The target is a bacterial MIP18 family-like domain-containing protein.

Target sequence: MKNLPDEKDIIEILKSVKDPETSFSVYELGIVKHIDYIPEERKLLIHVDFKKRLPSCAACVTIAWVVQKGILDALAKEFMKYPGIEVVETREAPN

Starting minibinder: NPRTYTRRELEMILYEFLAAYVREELGRDVDDLSAEEEFEVLDEMERRYPAFFDEYMRLVEAAN

Modelled complex:
């Protein structure tokens, strides 16, 4: 196993994680804007864009939040298979 | 008690927790929050109650 994923590996991970509300992957939906690696912390920082896609109804927002958490948990699980990654953190990308 | 939950039950549980949190901690009605505010409150709730959210997400995965 490589210590860190290369660009091809990253793309394959993004394609493997599906949005359960659609048939499209995280890759196709463009949810991940960019990824940084902080070697001192062995931390992968994933910048995401979920807030542009929020529905208007309050109960719908809680469902969307749960879907987001499931997607982010699946991404973290895949990336943490790489020995060089101990921590995966996500942040909403600035507008 | 070992139990299974349907998706609808899990959605109701989280929404009721959110409504209670907003009322008790923020003094507001959940229906008055914007979508962005609600999202931020759920993030805050996860930070404060990580054990609940760890179990909740496990139950969501099992209900699929």
């Amino acid at each position: 196993m490589k210590n860190l994923p290369d660009e091809k590996d990253i793309i394959e991970i993004l394609k493997s994680v599906k949005d359960p509300e659609t048939s499209f992957s995280v890759y196709e939906l463009g949810i991940v804007k960019h990824i940084d690696y902080i070697p001192e912390e062995r931390k992968l920082l994933i910048h995401v864009d979920f807030k542009k896609r929020l529905p208007s109804c309050a109960a719908c927002v809680t469902i969307a939040w749960v879907v987001q958490k499931g997607i982010l948990d699946a991404l973290a699980k895949e990336f943490m298979k790489y020995p060089g990654i101990e921590v995966v953190e996500t942040r909403e990308a600035p507008n | 008690n070992p139990r299974t939950y349907t998706r609808r039950e899990l959605e109701m549980i989280l929404y009721e927790f959110l409504a209670a949190y907003v009322r008790e901690e923020l003094g507001r009605d959940v229906d008055d929050l914007s979508a962005e505010e609600e999202f931020e409150v759920l993030d805050e709730m996860e930070r404060r109650y990580p054990a609940f959210f760890d179990e909740y997400m496990r139950l969501v995965e099992a209900a699929n």

All structures and effects on binding described here come from computation, and none has been measured.

## Mutant 1: E46L

What happens when E46L puts a leucine in the binder's second helix?

Prediction: Computed binding goes down sharply. E46 lies against target W65 and forms a salt bridge with target K69, whereas the mutant cannot be placed reliably on the target. Leucine probably fails because it offers the lysine no polar partner.

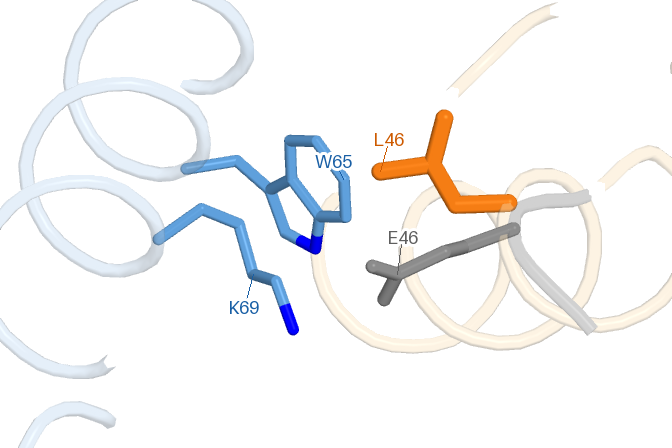
E46L laid onto the earlier pose, with the old side chain gray, the new one orange, and target W65 and K69 blue. Throughout, dashed lines are the polar contacts of just the one model drawn; only those that persist from model to model count as bonds in the text.

## Mutant 2: Y15D and F53Y

How does the starting design respond to Y15D in helix 1 together with F53Y in helix 3?

Prediction: The predicted effect is negative. Y15 originally covers target A58 and A59, and F53 touches target W65. No dependable pose emerges for the mutant. Both mutations add polarity at nonpolar contacts, but their effects cannot be separated here.

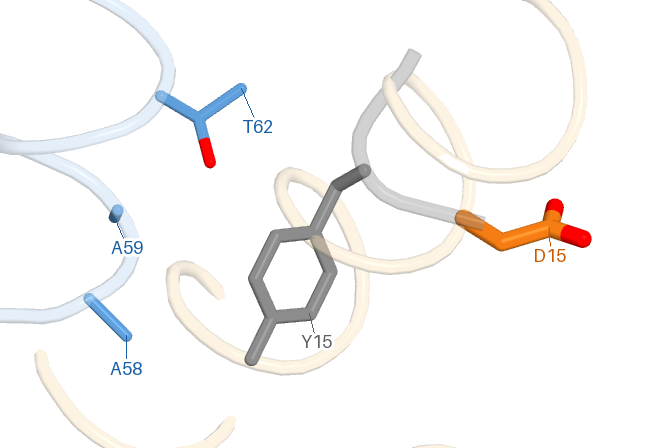
Y15D beside target A58, A59 and T62.

## Mutant 3: M57S

What does M57S, in helix 3, do to the starting design?

Prediction: It greatly reduces predicted binding. M57 rests against target V66 and K69, and with serine the binder's placement becomes uncertain. A short, polar side chain presumably cannot fill the space that methionine occupies.

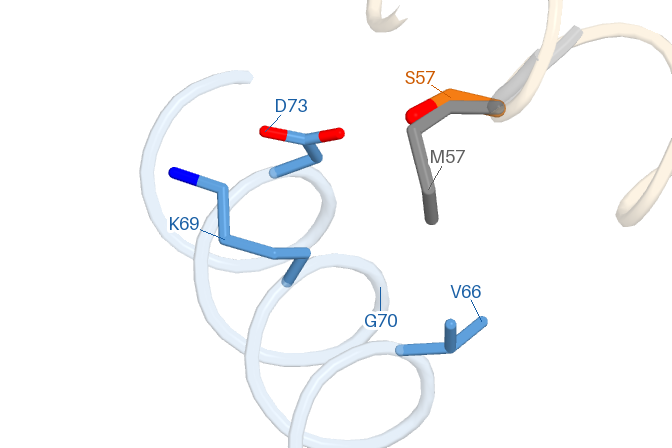
M57S overlaid on the earlier pose, with target V66, K69, G70 and D73.

## Mutant 4: D43A

What follows when D43A trims a helix 2 side chain to a methyl group?

Prediction: Computed binding goes down. D43 accepts a hydrogen bond from target W65, which an alanine side chain cannot do. Losing that bond or the side chain's bulk may be responsible, though the mutant's pose is too uncertain to tell.

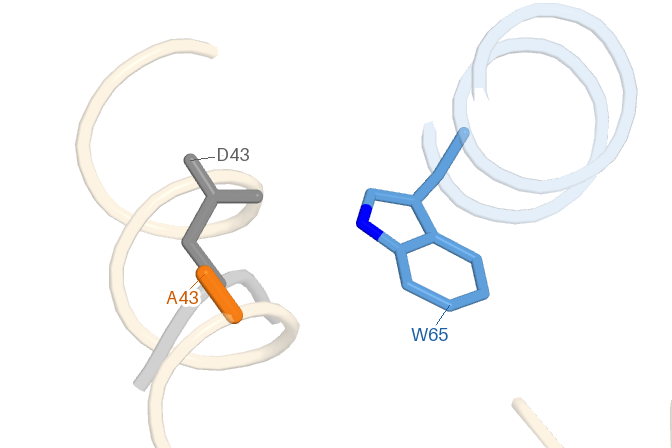
D43A next to target W65.

## Mutant 5: D43I and M57F

How do D43I in helix 2 and M57F in helix 3 fare together?

Prediction: Predicted binding is essentially unchanged, so the starting design remains the best design so far. I43 gives up the hydrogen bond and only grazes target W65, while F57 keeps methionine's contacts with target V66 and K69. Binder L14 also gains contact with target T62, and binder F39 with target K51. The hydrogen bond thus seems dispensable in this combination, perhaps because added packing compensates.

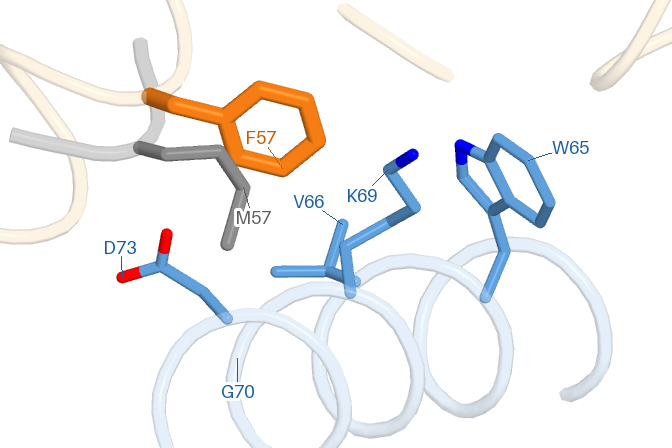
M57F among target W65, V66, K69, G70 and D73.

## Mutant 6: E46N

What is the effect of E46N, which puts a shorter, neutral amide in helix 2?

Prediction: The predicted effect is strongly positive, and E46N is carried forward. N46 still touches target W65, and it replaces the salt bridge to target K69 with a hydrogen bond and close packing. Taken with E46L, this suggests that the position needs a polar group that fits, and that a charge is optional.

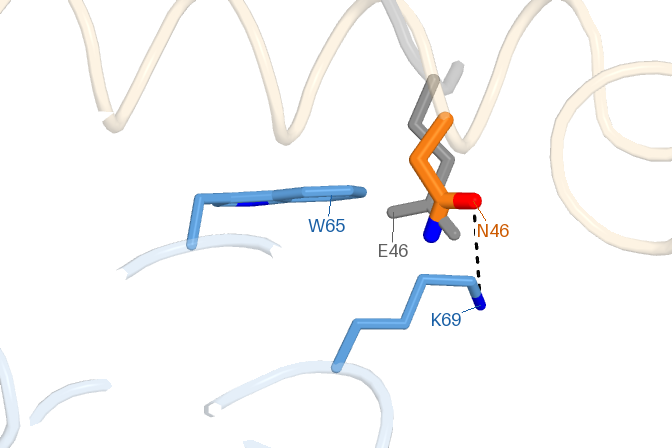
E46N with target W65 and K69.

## Mutant 7: L42Y

With N46 in place, what does L42Y in helix 2 do?

Prediction: Computed binding falls steeply. L42 sits against target T62 and W65, and the tyrosine mutant has no trustworthy pose. One possible cause is that its hydroxyl has neither room nor a partner in this packed spot.

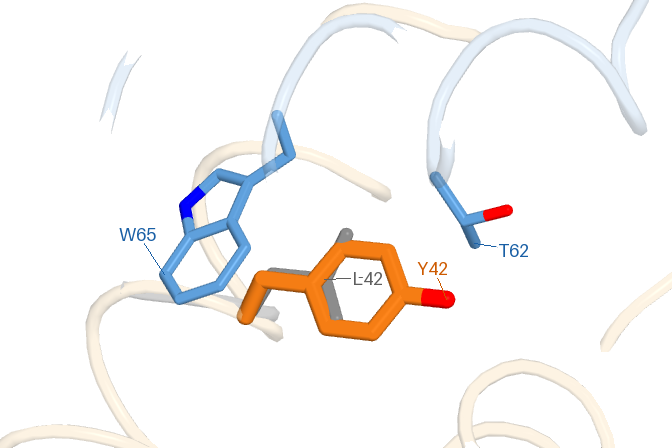
L42Y superimposed on the earlier pose, near target T62 and W65.

## Mutant 8: E36Y

How does the best design so far respond to E36Y, near the start of helix 2?

Prediction: The predicted effect is about neutral, and the mutation is not kept. Although E36 pairs with target K51 in the starting design, it only brushes target L54 in the E46N design. Y36 does the same, so little appears to be gained or lost.

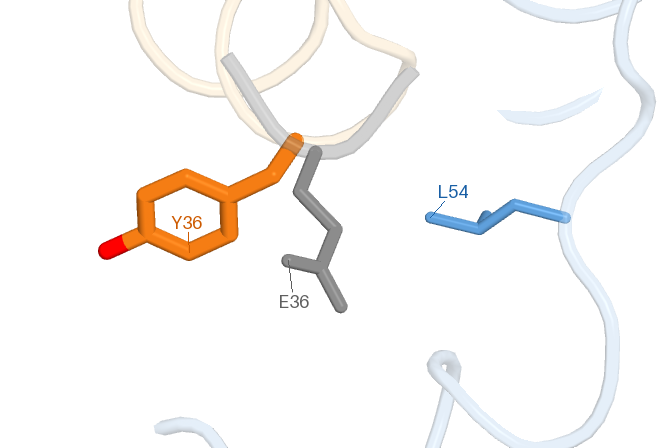
E36Y near target L54.

## Mutant 9: L42F

What if L42F places a phenylalanine in helix 2?

Prediction: Computed binding stays about level, and L42 is retained. F42 touches target T62 and W65 as leucine does, while binder L14 gains packing and binder E38 a hydrogen bond with target T62. Since a ring is tolerated, the hydroxyl is the likely problem in L42Y.

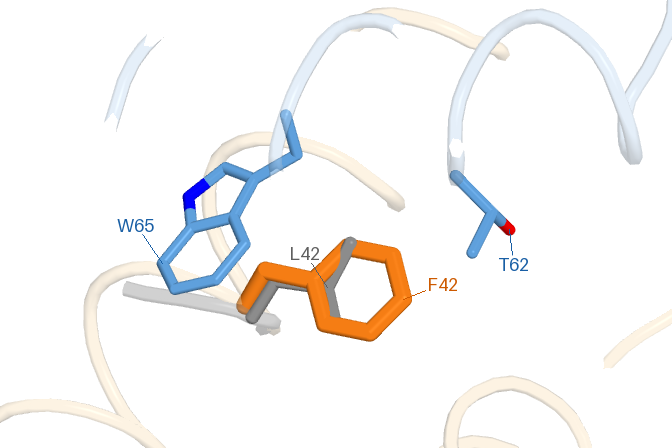
L42F beside target T62 and W65.

## Mutant 10: F39R

What comes of F39R, which swaps a helix 2 ring for a long, positive side chain?

Prediction: Predicted binding is greatly reduced. F39 nestles among target L54, V61, A64, W65 and Q68, and no reliable placement is found with arginine. Burying a charge in this mostly nonpolar pocket is probably costly.

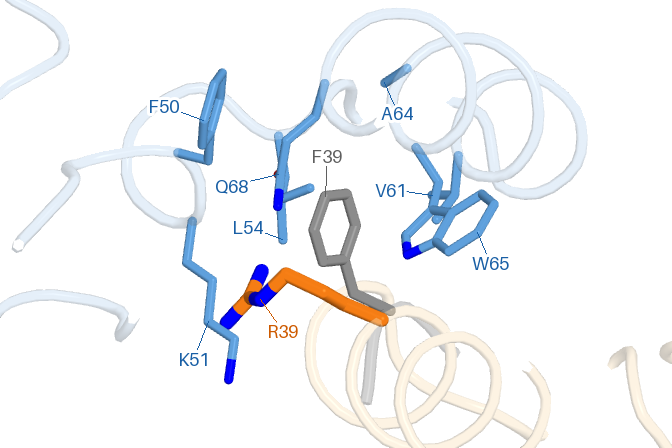
F39R laid onto the earlier pose, amid target F50, K51, L54, V61, A64, W65 and Q68.

## Mutant 11: F53Y

What does F53Y, in helix 3, do as the only mutation to the best design so far?

Prediction: It has a large negative predicted effect. F53 leans on target W65, and adding a hydroxyl leaves the pose unresolved. The hydroxyl may crowd the site or become buried without a partner. F53Y could therefore account for the loss in mutant 2, leaving the effect of Y15D unknown.

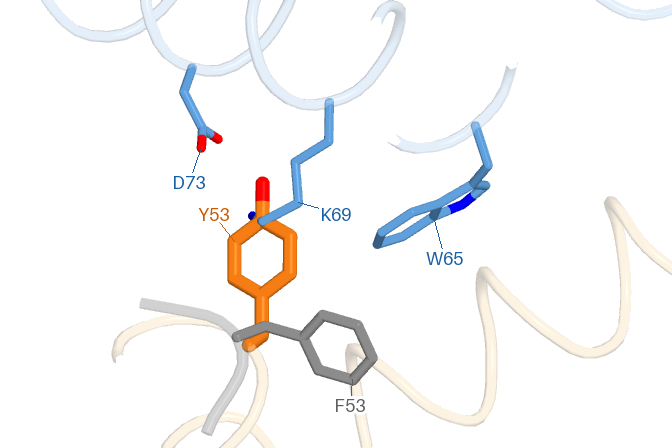
F53Y overlaid on the earlier pose, with target W65, K69 and D73.

## Mutant 12: E40D

What happens when E40D shortens an acidic side chain in helix 2 by one carbon?

Prediction: Computed binding goes up, and E40D joins E46N in the best design so far. D40 preserves the salt bridge to target K51. Binder E36 now also lies against that lysine and pairs with its charge, and binder R7 forms a salt bridge with target E21. The shorter acid may hold the lysine where both binder acids can reach it.

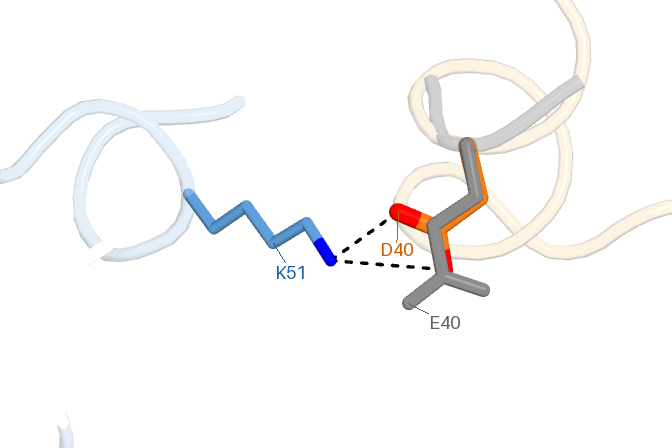
E40D next to target K51.

## Mutant 13: Y15F

How does this design fare when Y15F removes a hydroxyl from helix 1?

Prediction: Predicted binding is roughly unchanged, so Y15 stays. Either ring covers target A58 and A59, suggesting that the hydroxyl contributes little. The salt bridge between binder E36 and target K51 disappears at no evident cost, which cautions against crediting it for the gain from E40D.

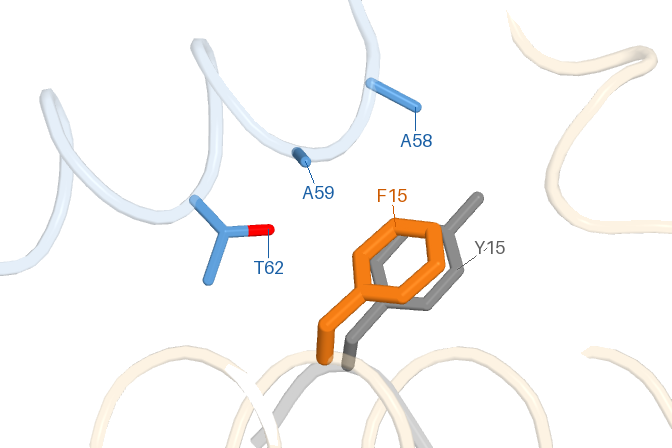
Y15F alongside target A58, A59 and T62.

## Mutant 14: E11Y and D29E

What results from combining E11Y in helix 1 with D29E in a binder loop?

Prediction: Predicted binding is improved, and both mutations are carried forward. E11 touches only target I63, whereas Y11 lies across target I63 and V66 and hydrogen bonds to target E21. Binder residue 29 makes no lasting target contact in either form, so E11Y is the likelier cause, though it is not tested alone.

Other contacts shift too. Binder L14 gains target T62 and W65, and binder Y15 gains target T62. Binder R7 loses its salt bridge to target E21, while binder L42 and N46 stop packing against target T62 and K69, respectively.

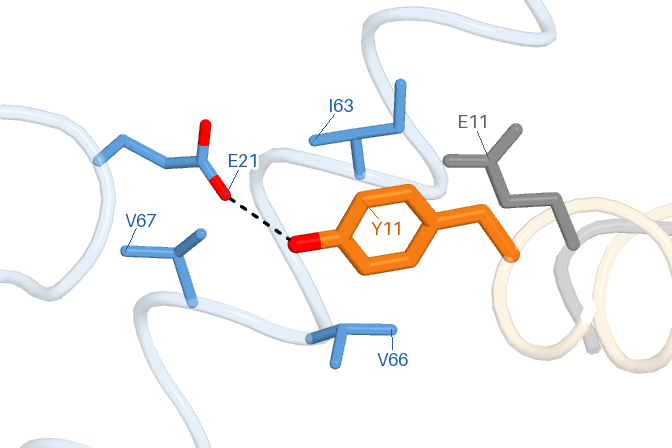
E11Y with target E21, I63, V66 and V67.

## Mutant 15: L14S

What does L14S, in helix 1, do to the best design so far?

Prediction: Computed binding drops a long way. L14 contacts target T62 and W65, but S14 has no consistent contact with the target, and the binder adopts a different pose. Leucine's nonpolar bulk probably helps seat the helix.

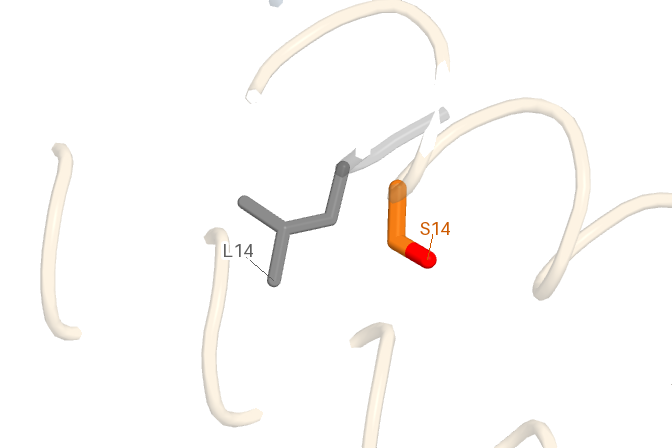
L14S with the old binder laid onto the new pose and no target residue near enough to draw.

## Mutant 16: E38Q and F39E

How do the neighboring helix 2 mutations E38Q and F39E act together?

Prediction: Their predicted effect is strongly negative. E38 touches target A58 and V61 and hydrogen bonds to the backbone and side chain of target T62, while Q38 merely skims target V61. F39 contacts target K51, L54, W65 and Q68, while E39 hardly reaches target V61 and W65. Binder Y15, A35 and E36 also lose their respective contacts with target A58, L54 and K51. As with F39R, a charge in place of the ring is a plausible cause, but E38Q may share the blame.

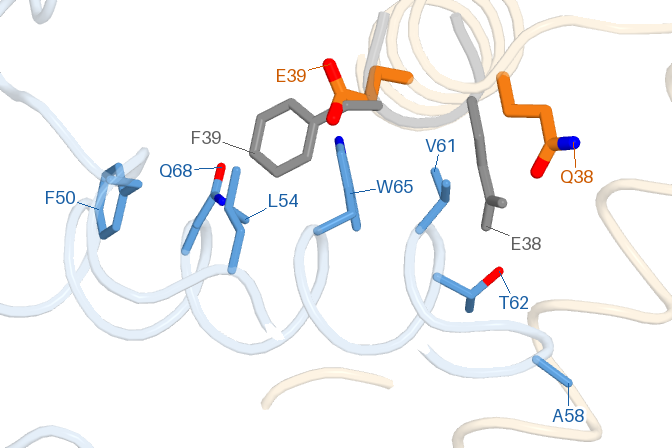
F39E and E38Q among target F50, L54, A58, V61, T62, W65 and Q68.

## What the predictions favor

The best design overall is mutant 14, which carries E11Y, D29E, E40D and E46N. Its predicted binding is greatly improved over the start, and its interface is modelled with confidence.

Final sequence: NPRTYTRRELYMILYEFLAAYVREELGREVDDLSAEEEFDVLDEMNRRYPAFFDEYMRLVEAAN

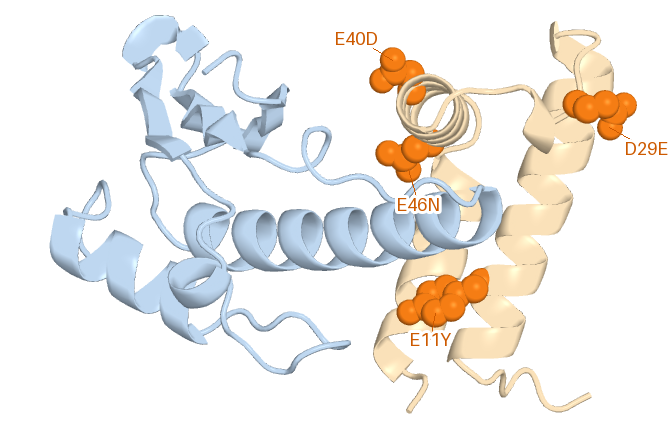
The final complex, with the target pale blue, the binder pale orange and side chains that differ from the start as orange spheres.

The predictions favor nonpolar side chains around target W65 and V66. Binder L14, F39, L42 and F53 surround the tryptophan, while binder Y11, Y56, M57 and V60 cover the valine. Phenylalanine is tolerated at binder positions 15 and 42, and at 57 alongside D43I.

Around this core, the favored polar groups are a short acid at binder position 40 for target K51 and a small amide at 46, although the latter's hydrogen bond to target K69 is absent from the final model. Binder Y11, E38 and D43 supply hydrogen bonds to target E21, T62 and W65, respectively.

On the binder, the predictions argue against a charge at 39, serine at 14 or 57, tyrosine at 42 or 53, alanine at 43 and leucine at 46.